Tuning a minibinder against a YbaK domain protein

The target is a bacterial YbaK/aminoacyl-tRNA synthetase-associated domain-containing protein.

Target sequence: MTTTHEKLLALLDQHQARYTLMEHAPTGKCEEVAAIRGTAIGQGAKALVCHVKGNGIRQHVLAVLPADQQADLTRVASAAGGTRASLASPAEVDKLTGCVFGAIPPFSFHPYLRLLVDPLLFERFDEIAFNAGLLEKSVILNTDDYRALCKAKILNIIQ

Starting binder, 64 residues: MSELLKIYEELYDEVKQKLKKEGYDDLIEFFEEERSNFERLDENGDDEKAEEIIEDIEDFLATL

A model of the two together, with the target as the first chain:
């Protein structure tokens, strides 16, 4: 079984993406990990698994936004074509991503997990930072390379 | 106090307690927003939507 960490690095390497891999003390808290990485909090990519329901749909999405922002679950629901969104539990996060909460990279490797990205993530920094499938490993990735690879619906999902 | 509000408050306290115990403090902010929405719906007598929030938090707890 290939881990999400391994899938992430394979994807980045296959496309010759410009990234740095960093190992550190385990944490998924945005402020702590930004300090460890030496990055601004807003360089962090926060990834949240949500359920979206309504308008005849039931699906999971991975909502990706800058770590200094808050997700708007109403906007997440609308972005996916539903009317209501709720947070997936840590057990569901593990099932869909192979990760614990706080360790999820901003990519989906599950066919039933649709990726949504707020455009602010691309607008402020030349590199973004995120946990690489593990609480003790981070990737710092060129923002243009992320945009090229993420294959996401891009729209406003923050408050 | 409405019956739905009493049920919701017990579930909210349980979720908050379990998230803190498991080290998922960052998730609590989402339930604080949900709590505000619940209170608004309950005050307006929108019991159907308030019950949907209860169902969602129960489902979350069941898979936590």
């Amino acid at each position: 079984m290939t881990t999400t960490h391994e899938k992430l690095l394979a994807l980045l390497d296959q496309h010759q993406a410009r990234y740095t891999l960093m190992e550190h003390a385990p944490t998924g808290k945005c402020e702590e990990v930004a300090a460890i990485r030496g990055t601004a909090i807003g360089q962090g990519a926060k990834a949240l698994v949500c359920h979206v329901k309504g308008n005849g749909i039931r699906q999971h999405v991975l909502a990706v936004l800058p770590a200094d922002q808050q997700a708007d679950l109403t906007r997440v629901a609308s972005a996916a074509g539903g009317t209501r969104a709720s947070l997936a539990s840590p057990a569901e996060v593990d099932k869909l991503t192979g990760c614990v909460f706080g360790a999820i990279p901003p990519f989906s490797f599950h066919p039933y997990l649709r990726l949504l990205v707020d455009p602010l993530l691309f607008e402020r920094f030349d590199e973004i930072a995120f946990n690489a499938g593990l609480l003790e490993k981070s990737v710092i990735l060129n923002t243009d390379d992320y945009r090229a690879l993420c294959k996401a619906k891009i729209l406003n999902i923050i408050q | 106090m409405s019956e739905l509000l009493k049920i919701y408050e017990e579930l909210y306290d349980e979720v908050k307690q379990k998230l803190k115990k498991e080290g998922y403090d960052d998730l609590i902010e989402f339930f604080e927003e949900e709590r505000s929405n619940f209170e608004r719906l309950d005050e307006n007598g929108d019991d159907e939507k308030a019950e949907e929030i209860i169902e969602d938090i129960e489902d979350f707890l069941a898979t936590l």

All structures and binding outcomes here are computational predictions, not laboratory measurements.

The first trial combines D26Q and F60V, and this binder is predicted to bind more weakly than the starting design, our initial template. The binder's Asp26 only grazes the target, but its Phe60, on helix 3, rests against the target's Leu87, Ala88, Ser89 and Pro90. The variant has no reliable pose. Losing the broad ring is a plausible cause, though the two replacements cannot be separated.

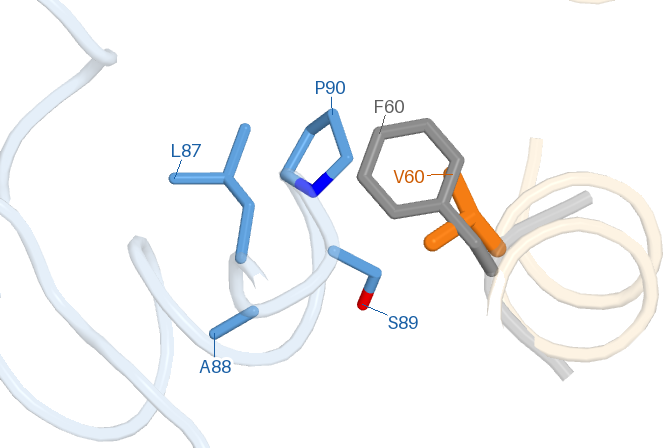
F60V beside the target's Leu87 to Pro90, with the old side chain gray, the new one orange and target residues blue. Dashes in these pictures mark polar contacts in a single prediction; the description keeps to bonds found in a majority of the models.

The F30T variant brings no predicted gain or loss, so the template stays. On the binder's helix 2, Phe30 packs against the target's Leu48 and Leu87. The smaller threonine meets Leu73 and Leu87 instead, and the pose shifts. The binder's Phe31 now reaches Leu87 while its Thr63 loses hydrogen bonds to the target's Ser89, so gains and losses may cancel.

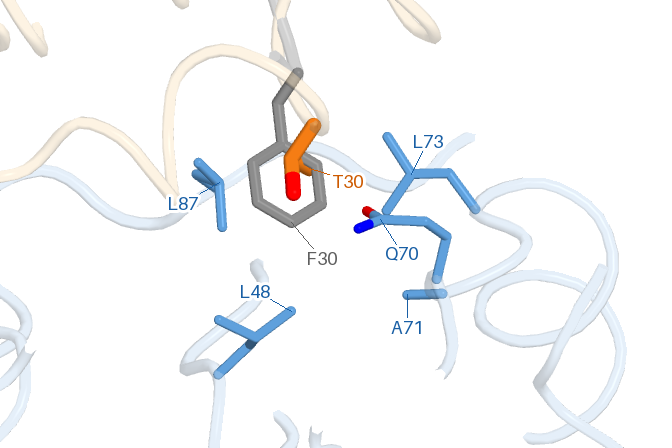
F30T with the target's Leu48, Gln70, Ala71, Leu73 and Leu87.

With D56T, the modelled complex is less tight than the template's. Asp56, on binder helix 3, forms salt bridges with the target's Lys53 and Arg84 and touches its Ser86. Threonine has no charge to offer that basic pair, which probably explains why no dependable pose emerges.

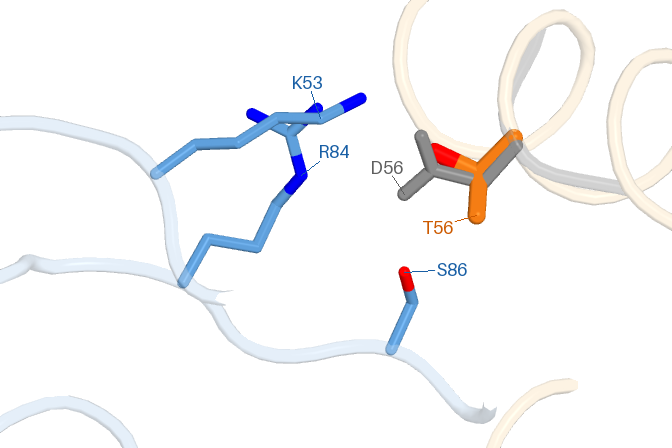
D56T laid onto the earlier pose, with the target's Lys53, Arg84 and Ser86.

There is reason to expect that K49E makes binding stronger, and it becomes the template. Lys49, on binder helix 3, has no lasting target contact, whereas glutamate forms a salt bridge with the target's Arg84. An acid seems to suit this basic neighborhood. Elsewhere, the binder's Glu29 pairs with the target's Lys46 and its Asp26 hydrogen-bonds to the target's Cys30 backbone, while the bonds to Ser89 disappear.

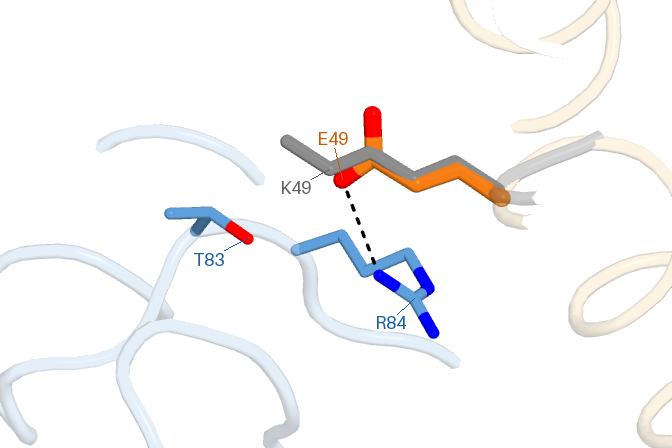
K49E, with the old binder laid onto the new pose, near the target's Thr83 and Arg84.

The binder bearing E33K is predicted to engage the target less tightly than the template does. Glu33, on helix 2, hydrogen-bonds to the target's Leu73 backbone and Gln159, but sits near the like charge of its Asp72. Lysine might seem a remedy, yet it yields no credible pose. Perhaps the site needs a hydrogen-bond acceptor, which lysine's side chain lacks.

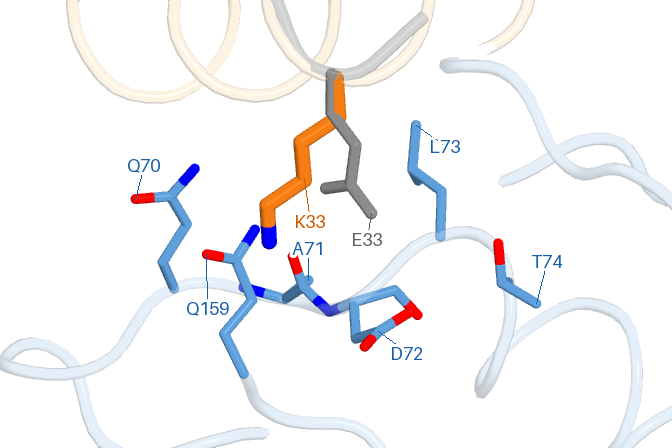
E33K laid onto the earlier pose, with the target's Gln70 to Thr74 and Gln159.

Taken together, E49D and T63E are expected to weaken binding greatly. In the template, the binder's Glu49 pairs with the target's Arg84, and Thr63, at the end of helix 3, lies against the target's Pro90 and Ala91. The variant finds no reliable pose. Aspartate may be too short, or glutamate may suit that nonpolar contact poorly; this trial cannot say which.

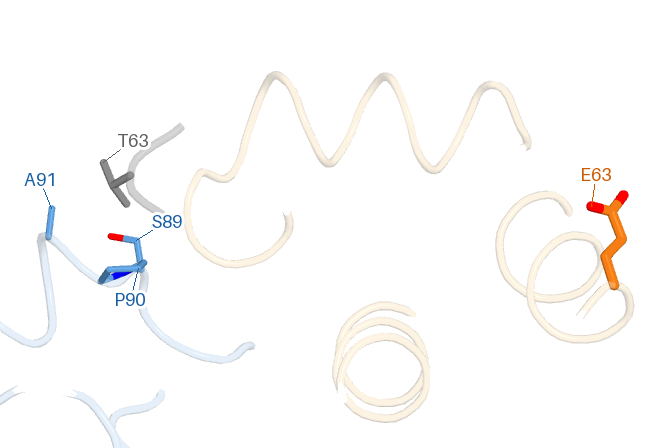
T63E laid onto the earlier pose, with the target's Ser89, Pro90 and Ala91.

The next trial tests T63L, and this binder has weaker predicted binding than the template. Leucine trades threonine's contacts with the target's Pro90 and Ala91 for one with its Glu92. The binder's Asp59 gains a salt bridge to the target's Lys53, but its Asp26 and Glu29 lose the bonds they recently acquired. The larger side chain may be unsettling the fit.

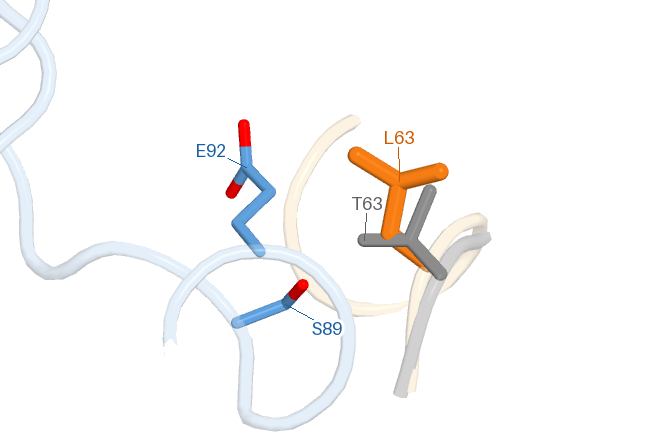
T63L, with the old binder laid onto the new pose, near the target's Ser89 and Glu92.

The L27A variant is computed to bind worse and is dropped. Leu27, on binder helix 2, spans the target's Leu87 and Phe101, while alanine reaches only Phe101. Neighboring contacts rearrange, but apparently do not make up for the lost hydrophobic packing.

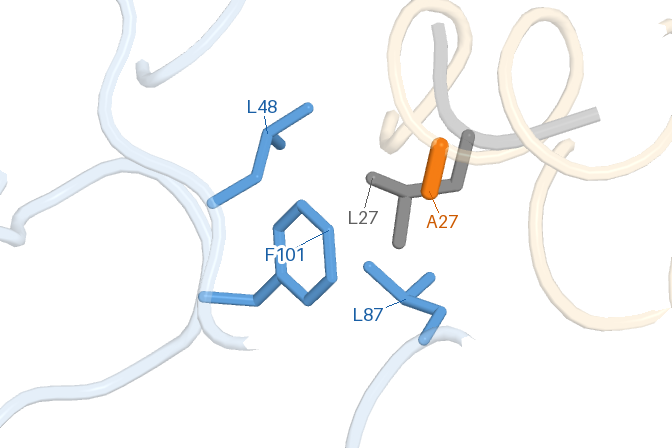
L27A with the target's Leu48, Leu87 and Phe101.

With F30Y, the modelled complex is tighter, making this the new template. Tyrosine keeps phenylalanine's packing against the target's Leu48, Ala71 and Leu87, adds Leu73, and hydrogen-bonds to the Ala71 backbone. The hydroxyl likely helps by finding a polar partner at the edge of a greasy patch. The binder's Thr63 also gains a bond to the target's Ala91 backbone, although the links to the target's Cys30 and Lys46 are lost.

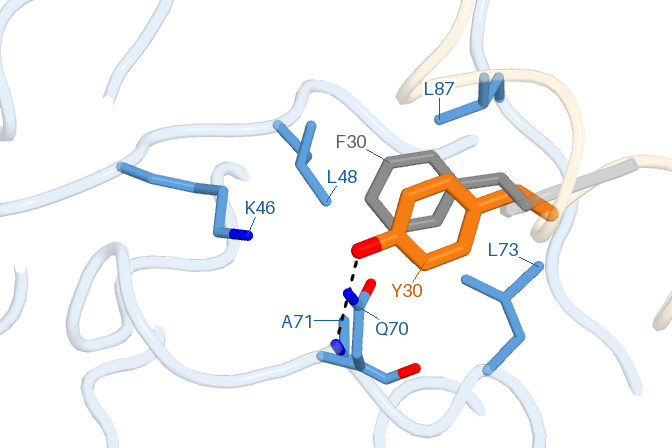
F30Y with the target's Lys46, Leu48, Gln70, Ala71, Leu73 and Leu87.

There is reason to expect that E33Q with E52D makes binding much stronger, and both join the template. Gln33 keeps glutamate's packing and backbone bond at the target's Leu73, and swaps the bond to Gln159 for one to the Ala71 backbone. A neutral amide can both donate and accept hydrogen bonds, and brings no negative charge near the target's Asp72. On binder helix 3, Glu52 pairs only with the target's Arg84, whereas Asp52 engages Lys53 too. The binder's Tyr30 and Glu29 also gain hydrogen bonds, to the target's Gln70 and Gln159 respectively. Neither replacement is tested alone, so the credit belongs to the pair.

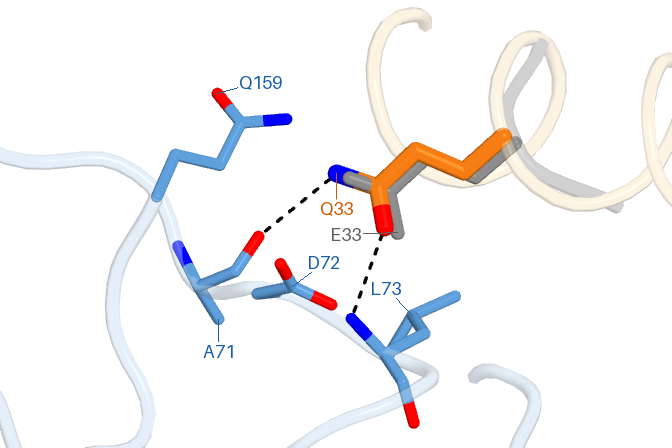
E33Q with the target's Ala71, Asp72, Leu73 and Gln159.

The binder bearing Y24M is predicted to engage the target about as tightly as the template does, and is not kept. Tyrosine and methionine both rest on the target's Phe101 from this binder loop, suggesting that the contact does not require a ring.

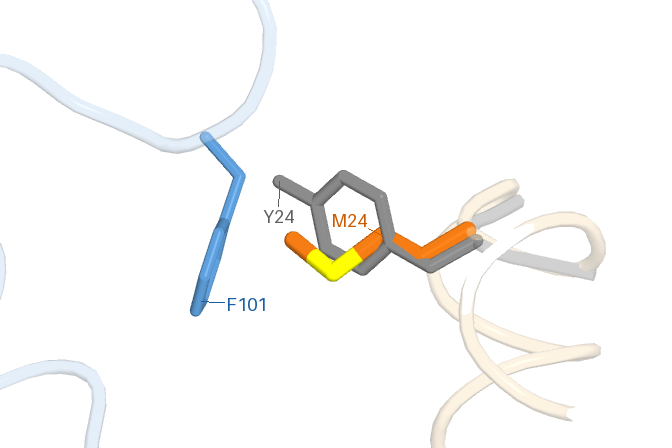
Y24M with the target's Phe101.

Taken alone, E29P may well leave predicted binding about the same, so the template stands. Proline, on binder helix 2, retains glutamate's packing against the target's Gln70 but loses its hydrogen bond to Gln159. That bond may be worth little, or may be offset by new contacts, including a salt bridge from the binder's Glu34 to the target's Arg84.

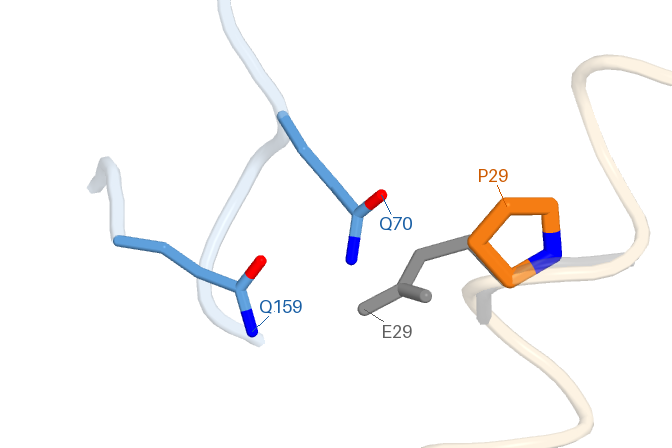
E29P with the target's Gln70 and Gln159.

The next trial tests Y30E, and this binder has far weaker predicted binding than the template. Glutamate still touches the target's Leu48, Leu73 and Leu87 and bonds to its Gln70, but loses both the packing and the backbone bond at Ala71. Since neutral threonine was tolerated here in the starting design, placing a charge among leucines is probably a greater problem than losing the ring.

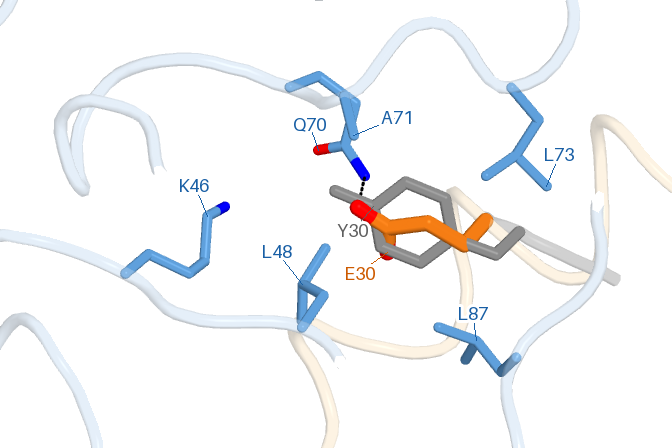
Y30E with the target's Lys46, Leu48, Gln70, Ala71, Leu73 and Leu87.

The variant with E34D and N37H is computed to bind worse and is dropped. Both sit on binder helix 2. Glu34 and Asp34 alike only brush the target around Arg84 and Ser86, while His37 packs against Arg84, which Asn37 merely grazes. These contacts do not explain the decline.

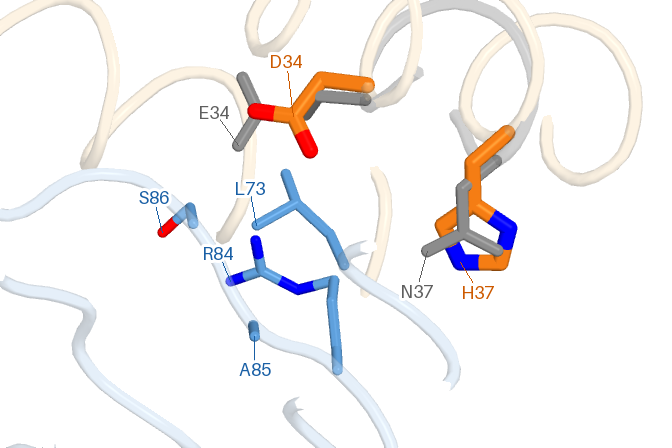
E34D and N37H with the target's Leu73, Arg84, Ala85 and Ser86.

With E43R, the modelled complex is about as tight as the template's, and the replacement is not kept. Neither side chain at this helix 2 position holds a contact with the target, which fits the indifference to charge reversal.

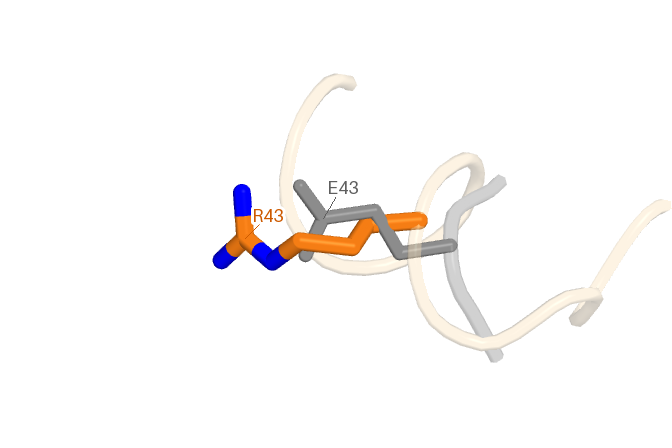
E43R, with no target residue close enough to be drawn.

There is reason to expect that D26E makes binding neither stronger nor weaker, so the template remains. Asp26, early in binder helix 2, just skims the target's Gln70, while the longer glutamate hydrogen-bonds to the target's Cys30 backbone. An extra bond at the rim evidently need not bring a gain.

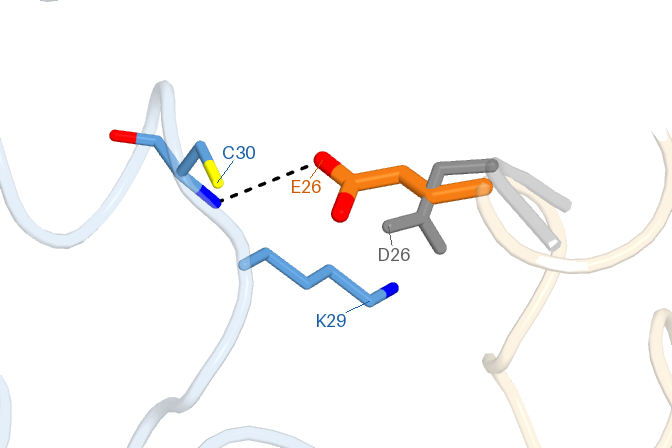
D26E with the target's Lys29 and Cys30.

The best design carries F30Y, E33Q, K49E and E52D. Its modelled interface is confident, and it is predicted to bind far better than the starting binder.

Final binder: MSELLKIYEELYDEVKQKLKKEGYDDLIEYFEQERSNFERLDENGDDEEAEDIIEDIEDFLATL

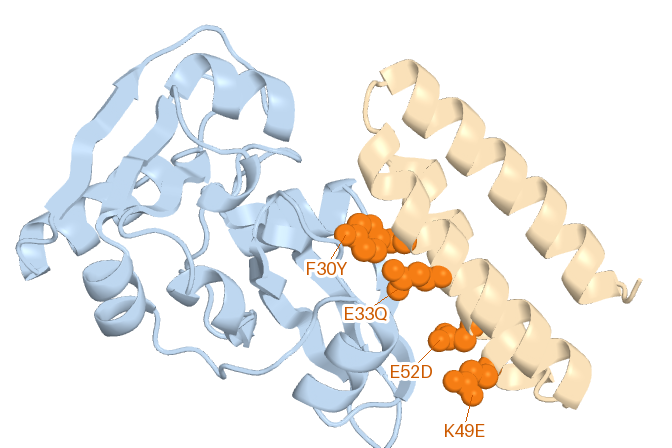
The final complex, with the target pale blue, the binder pale orange and the side chains that differ from the start as orange spheres.

The predictions favor a binder that covers the target's hydrophobic surface around Leu48, Leu87, Pro90 and Phe101. The binder's Leu27, Tyr30, Phe31 and Phe60 supply much of that cover, and Tyr30 and Gln33 add hydrogen bonds to the target backbone at Ala71 and Leu73. Compact Thr63 suits the target's Pro90 and Ala91. The target's Lys53 and Arg84 call for acids, supplied by the binder's Asp52 and Asp56; Glu49 helped when introduced, though its salt bridge is not among the final contacts.

They disfavor shrinking the binder's Leu27, removing the charge of Asp56, and placing an acid at position 30, lysine at 33 or leucine at 63. Shrinking Phe60 is also suspect, though it is tested only in a pair. Binder positions 24, 26, 29 and 43 tolerate the single replacements tried.